# Editing a minibinder against an Alkalibacillus response regulatory domain

A glycine, with no side chain to offer a partner, sits in a helix at this binding site among leucines, a valine and several charged residues. The target is a response regulatory domain-containing protein from Alkalibacillus, and the binder is a 63-residue minibinder.

Target sequence: MGKLKAVVIDDESGVSLLMKELLTQDGFEVFTFANAIEAFKVVENEHIDIFFVDYLLPGMRGDHFIQEIREQGHKSPVILMTGLSKMQVKESSESTYQDVLEKPFSIKDVMDLIEQHVRKPQHHNV

Starting binder: SNLSDEELLRKAARVLARVERELRADGRYSPEEVERIIRRLIEYVAGGGDAARRLRAEVRRLQ

Every structure and outcome here comes from computation, and none from measurement. Each step makes one edit to the template, meaning the best design so far, and an edit is carried forward only if it improves on that design.

## Step 1: Leu23Arg

Q: Binder Leu23, in helix 1, rests against target Leu17. What is your best estimate: does Leu23Arg strengthen, weaken or preserve binding?

A: It weakens binding greatly, by this estimate. The binder can no longer be placed reliably, probably because a long, charged side chain is a poor partner for leucine.

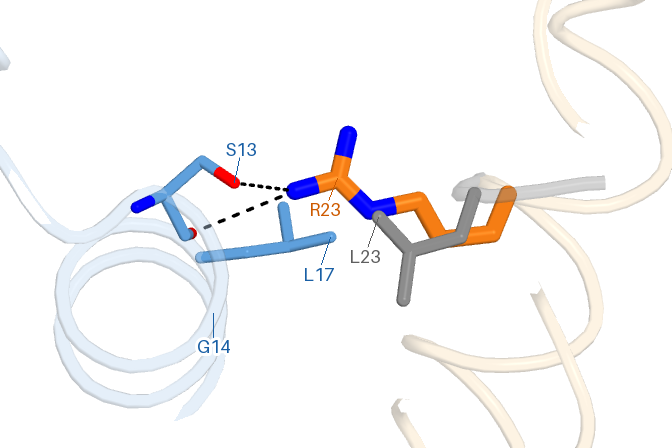
Leu23Arg, with the old side chain in gray, the new in orange, and target Ser13, Gly14 and Leu17 in blue. Each close-up shows one of several predicted models, with close polar atoms joined by dashes; the text follows the consensus of the predictions, so the two can differ.

## Step 2: Arg40Val

Q: Binder Arg40, in helix 2, makes no consistent target contact. Weaker or stronger: the binder with Arg40Val?

A: Weaker, as predicted here. Valine makes no consistent contact either, and binder Glu22 loses touch with target Leu17. The effect may be indirect, since valine favors helices less than arginine does.

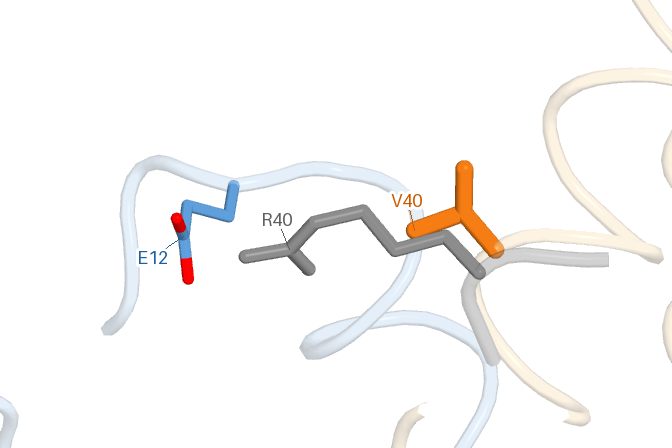
Arg40Val, shown with target Glu12.

## Step 3: Val45Phe

Q: Binder Val45, in helix 2, lies against target Leu18 and Ile107. Is the Val45Phe variant expected to keep, gain or lose binding?

A: It is likely to lose a great deal. No dependable bound arrangement emerges. Both side chains are hydrophobic, so the ring's bulk is the probable obstacle.

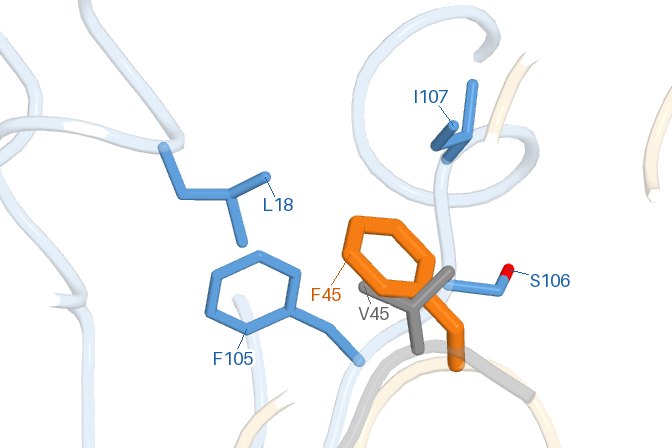
Val45Phe with target Leu18, Phe105, Ser106 and Ile107.

## Step 4: Leu41Ile

Q: Binder Leu41, in helix 2, covers target Gly14. Does the Leu41Ile variant retain less affinity than the template?

A: Yes, it is predicted to retain far less, and its placement becomes uncertain. Glycine lets a partner approach the backbone closely, and isoleucine's earlier branch point may spoil that fit.

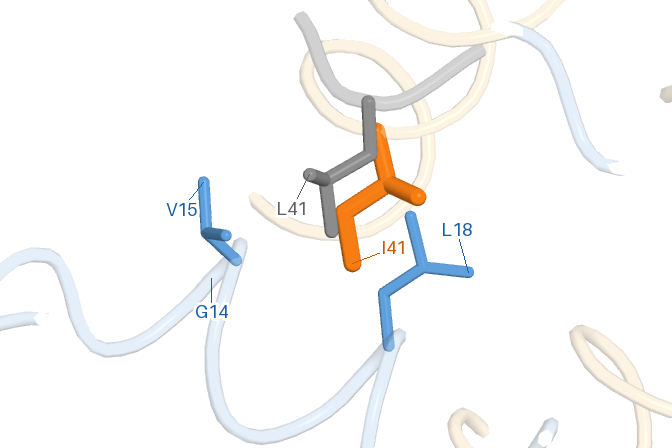
Leu41Ile with target Gly14, Val15 and Leu18.

## Step 5: Leu3Met

Q: Binder Leu3, in a loop, has no lasting contact with the target. Would you estimate that Leu3Met strengthens, weakens or preserves binding?

A: It strengthens binding, by this estimate, and joins the template. Met3 reaches target Met111, suggesting that a longer, more flexible hydrophobic chain can bridge a gap that leucine cannot.

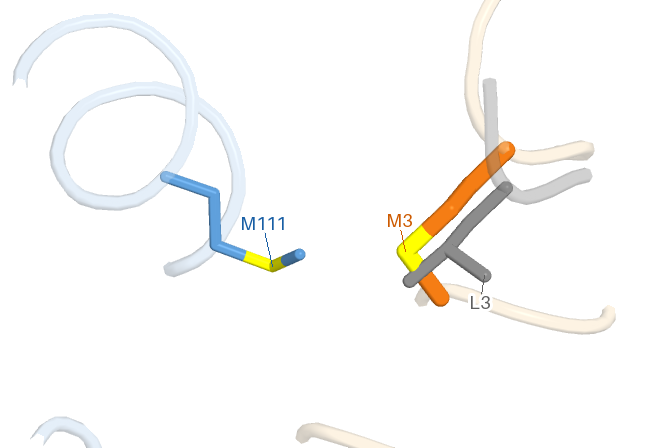
Leu3Met with target Met111.

## Step 6: Ala12Asp

Q: Binder Ala12, in helix 1, only grazes target Ile107. Weaker or stronger: the binder with Ala12Asp?

A: Much weaker in the prediction. Asp12 presses against Ile107, but binder Leu8 loses target Lys108, and binder Lys11 loses target Ile107 and Met111. A larger, charged group beside isoleucine may push this stretch of helix away.

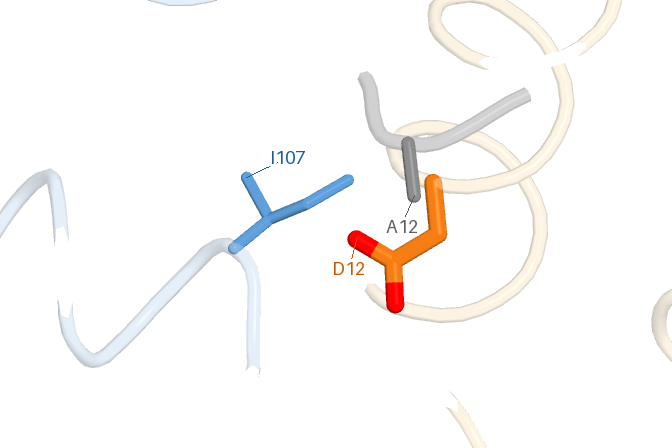
Ala12Asp with target Ile107.

## Step 7: Val19Leu

Q: Binder Val19, in helix 1, touches target Leu17 and Glu21. Should we expect Val19Leu to keep, gain or lose binding?

A: A large loss is expected. Leu19 keeps only the Leu17 contact, and binder Glu22 separates from that same target residue. The longer side chain may upset the spacing between the helices.

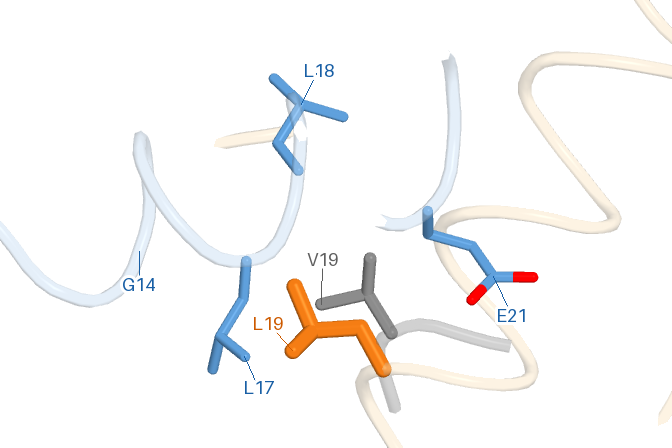
Val19Leu with target Gly14, Leu17, Leu18 and Glu21.

## Step 8: Leu8Asp

Q: Binder Leu8, in helix 1, lies along target Lys108. Does the Leu8Asp variant retain less affinity than the template?

A: Yes, its predicted affinity is far lower, and no reliable complex emerges. An acid could pair with lysine's charged tip, but leucine probably uses the hydrocarbon stem, which aspartate covers poorly.

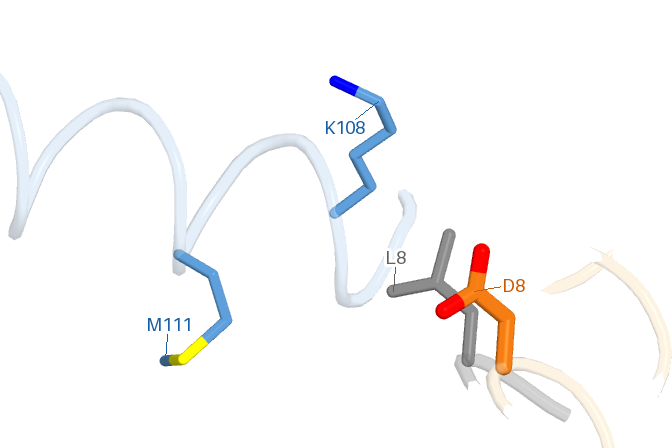
Leu8Asp with target Lys108 and Met111.

## Step 9: Leu8Glu

Q: The template still has Leu8 against target Lys108. By your estimate, does Leu8Glu strengthen, weaken or preserve binding?

A: It sharply weakens modelled binding, again leaving the binder's position unresolved. Extra reach does not rescue the acid, which supports a need for hydrophobic contact here.

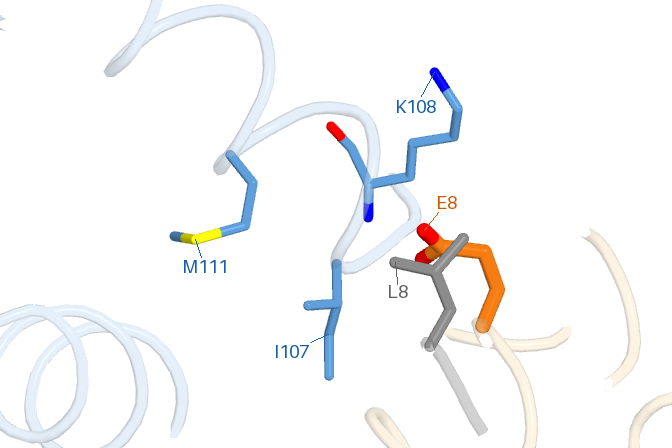
Leu8Glu with target Ile107, Lys108 and Met111.

## Step 10: Met3Thr

Q: Binder Met3 touches target Met111 from its loop. Weaker or stronger: the binder with Met3Thr?

A: Far weaker, as computed. Thr3 has no stable target contact, and target Ile107 gains binder Ala12 but loses binder Lys11. Threonine, like leucine before it, seems to lack methionine's reach.

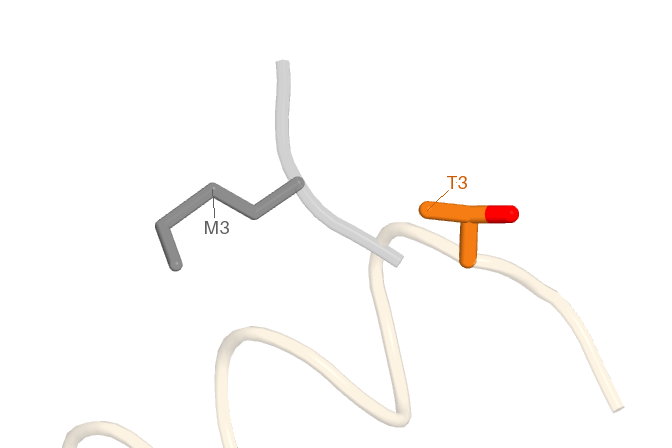
Met3Thr, with the old binder overlaid on the new pose and no target residue near enough to draw.

## Step 11: Tyr44Phe

Q: Binder Tyr44, in helix 2, nestles among target Val15, Lys103, Pro104 and Phe105. Is Tyr44Phe expected to keep, gain or lose binding?

A: It is likely to gain binding, and the edit is carried forward. Phe44 keeps those partners and adds target Leu18. Removing the polar hydroxyl probably lets the ring settle better into a mostly hydrophobic pocket.

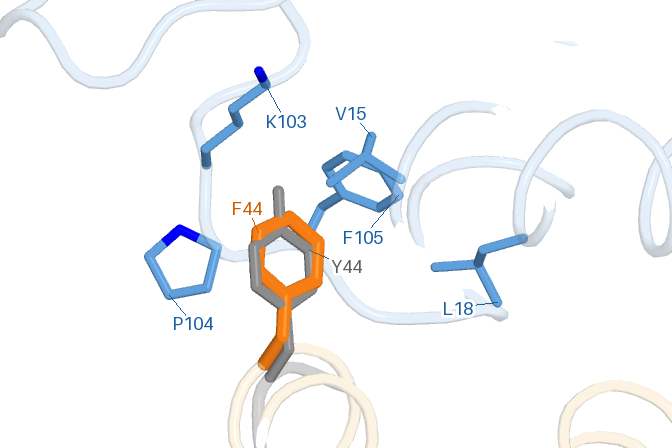
Tyr44Phe with target Val15, Leu18, Lys103, Pro104 and Phe105.

## Step 12: Phe44Trp

Q: Binder Phe44 now meets target Val15, Leu18 and the loop from Lys103 to Phe105. Does the Phe44Trp variant retain less affinity than the template?

A: Yes, much less by prediction. Trp44 keeps all but Leu18, while binder Val45 loses target Leu18 and Ile107. The double ring may prop its neighbor off the surface.

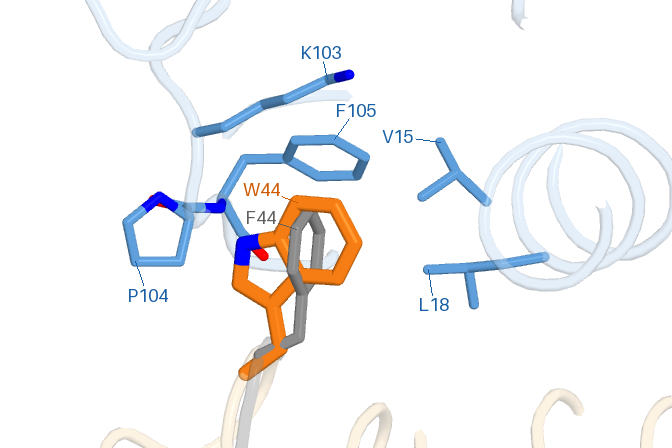
Phe44Trp with target Val15, Leu18, Lys103, Pro104 and Phe105.

## Step 13: Ala12Trp

Q: Binder Ala12 still just brushes target Ile107. What is your estimate: does Ala12Trp strengthen, weaken or preserve binding?

A: It weakens binding severely, by this estimate, and yields no trustworthy placement. Tryptophan is uncharged yet also fares badly, pointing to a shortage of room.

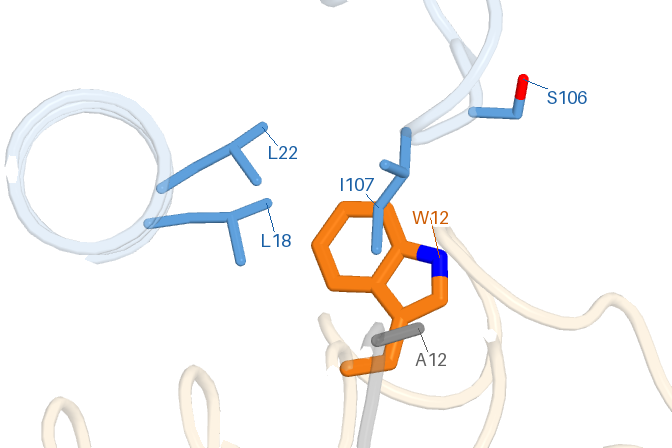
Ala12Trp with target Leu18, Leu22, Ser106 and Ile107.

## Step 14: Ile37Glu

Q: Binder Ile37, in helix 2, makes glancing contact with target Gly14. Weaker or stronger: the binder with Ile37Glu?

A: Stronger in the prediction, so this becomes the template. Glu37 also only skims Gly14, but elsewhere binder Arg18 gains a salt bridge to target Glu21. That pairing may help, though the local contacts do not explain how the edit brings it about.

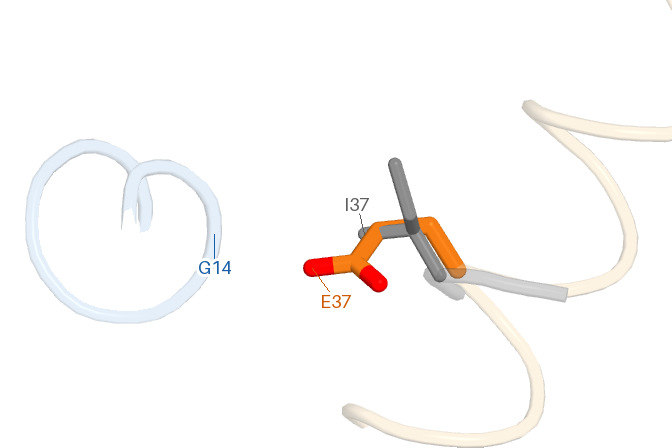
Ile37Glu with target Gly14.

## Step 15: Ala12Ile

Q: In this template, binder Ala12 sits directly against target Ile107. Would you expect Ala12Ile to keep, gain or lose binding?

A: It is likely to lose heavily, with no well-defined bound position. Even a hydrophobic match for Ile107 does poorly, so size is the probable problem shared by all three replacements.

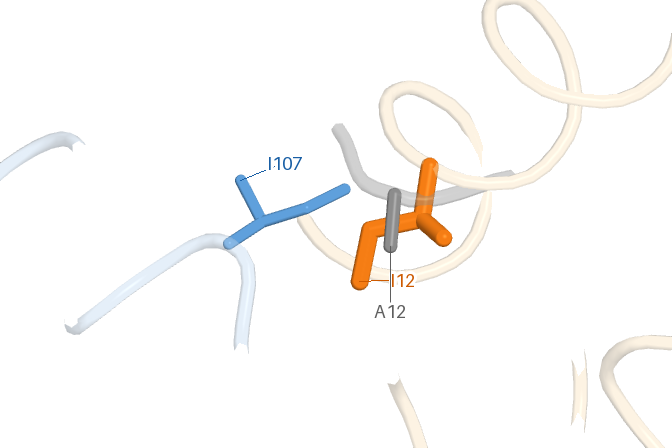
Ala12Ile with target Ile107.

## Step 16: Leu41Thr

Q: Binder Leu41 remains over target Gly14. Does the Leu41Thr variant retain less affinity than the template?

A: Yes, far less is predicted, and the binder's placement is unreliable. Threonine is smaller and more polar than isoleucine but also branches next to the backbone, suggesting that leucine's shape matters.

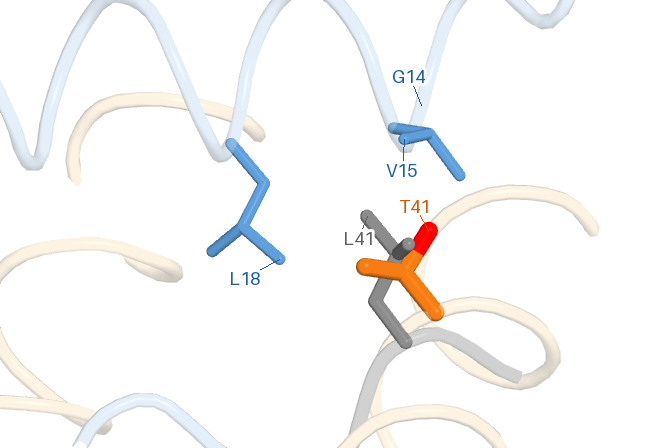
Leu41Thr with target Gly14, Val15 and Leu18.

## Step 17: Val19Ser

Q: Binder Val19 still spans target Leu17 and Glu21. Would you estimate that Val19Ser strengthens, weakens or preserves binding?

A: It weakens binding, by this estimate. Ser19 holds Leu17 but loses Glu21. Small, polar serine probably underfills the space, which seems to cost less than overfilling it with leucine.

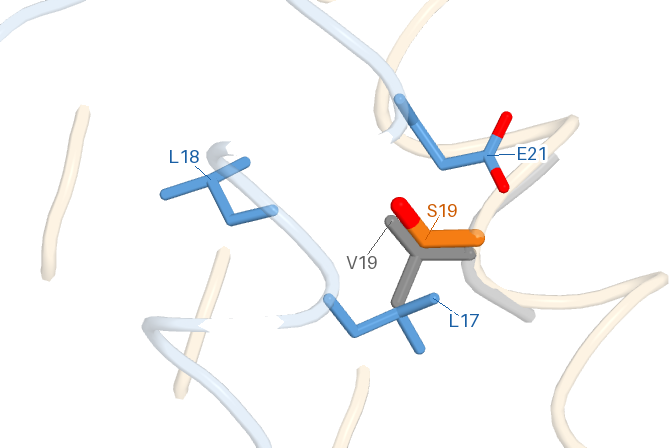
Val19Ser with target Leu17, Leu18 and Glu21.

## What this target wants

The best design is Leu3Met+Ile37Glu+Tyr44Phe. It is predicted to bind far better than the starting binder, and its interface is modelled with confidence.

Final binder: SNMSDEELLRKAARVLARVERELRADGRYSPEEVEREIRRLIEFVAGGGDAARRLRAEVRRLQ

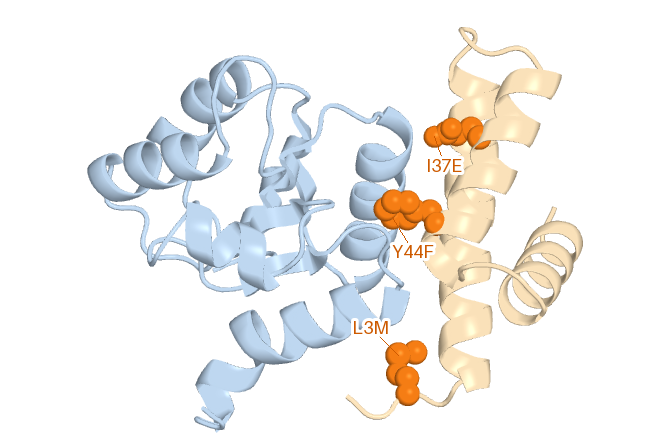
The final complex, with the target in pale blue, the binder in pale orange and the changed side chains as orange spheres.

The predictions favor a closely fitted, mostly hydrophobic interface. On binder helix 2, they prefer leucine at 41 over target Gly14, compact valine at 45 against target Leu18 and Ile107, and phenylalanine at 44 among target Val15, Leu18 and the Lys103 to Phe105 loop.

On binder helix 1, they favor leucine at 8 along target Lys108, small alanine at 12 beside target Ile107, and valine at 19 and leucine at 23 against target Leu17. Binder Lys11, Val15, Arg18 and Glu22 also touch the target, but no step tests them. At the margins, glutamate at binder position 37 and methionine at 3 are favored, although the Met3 contact with target Met111 is not a steady feature of the final complex.

The predictions disfavor charge at binder positions 8, 12 and 23, extra bulk at 12, 19, 44 and 45, serine at 19, and branching next to the backbone at 3, 40 and 41.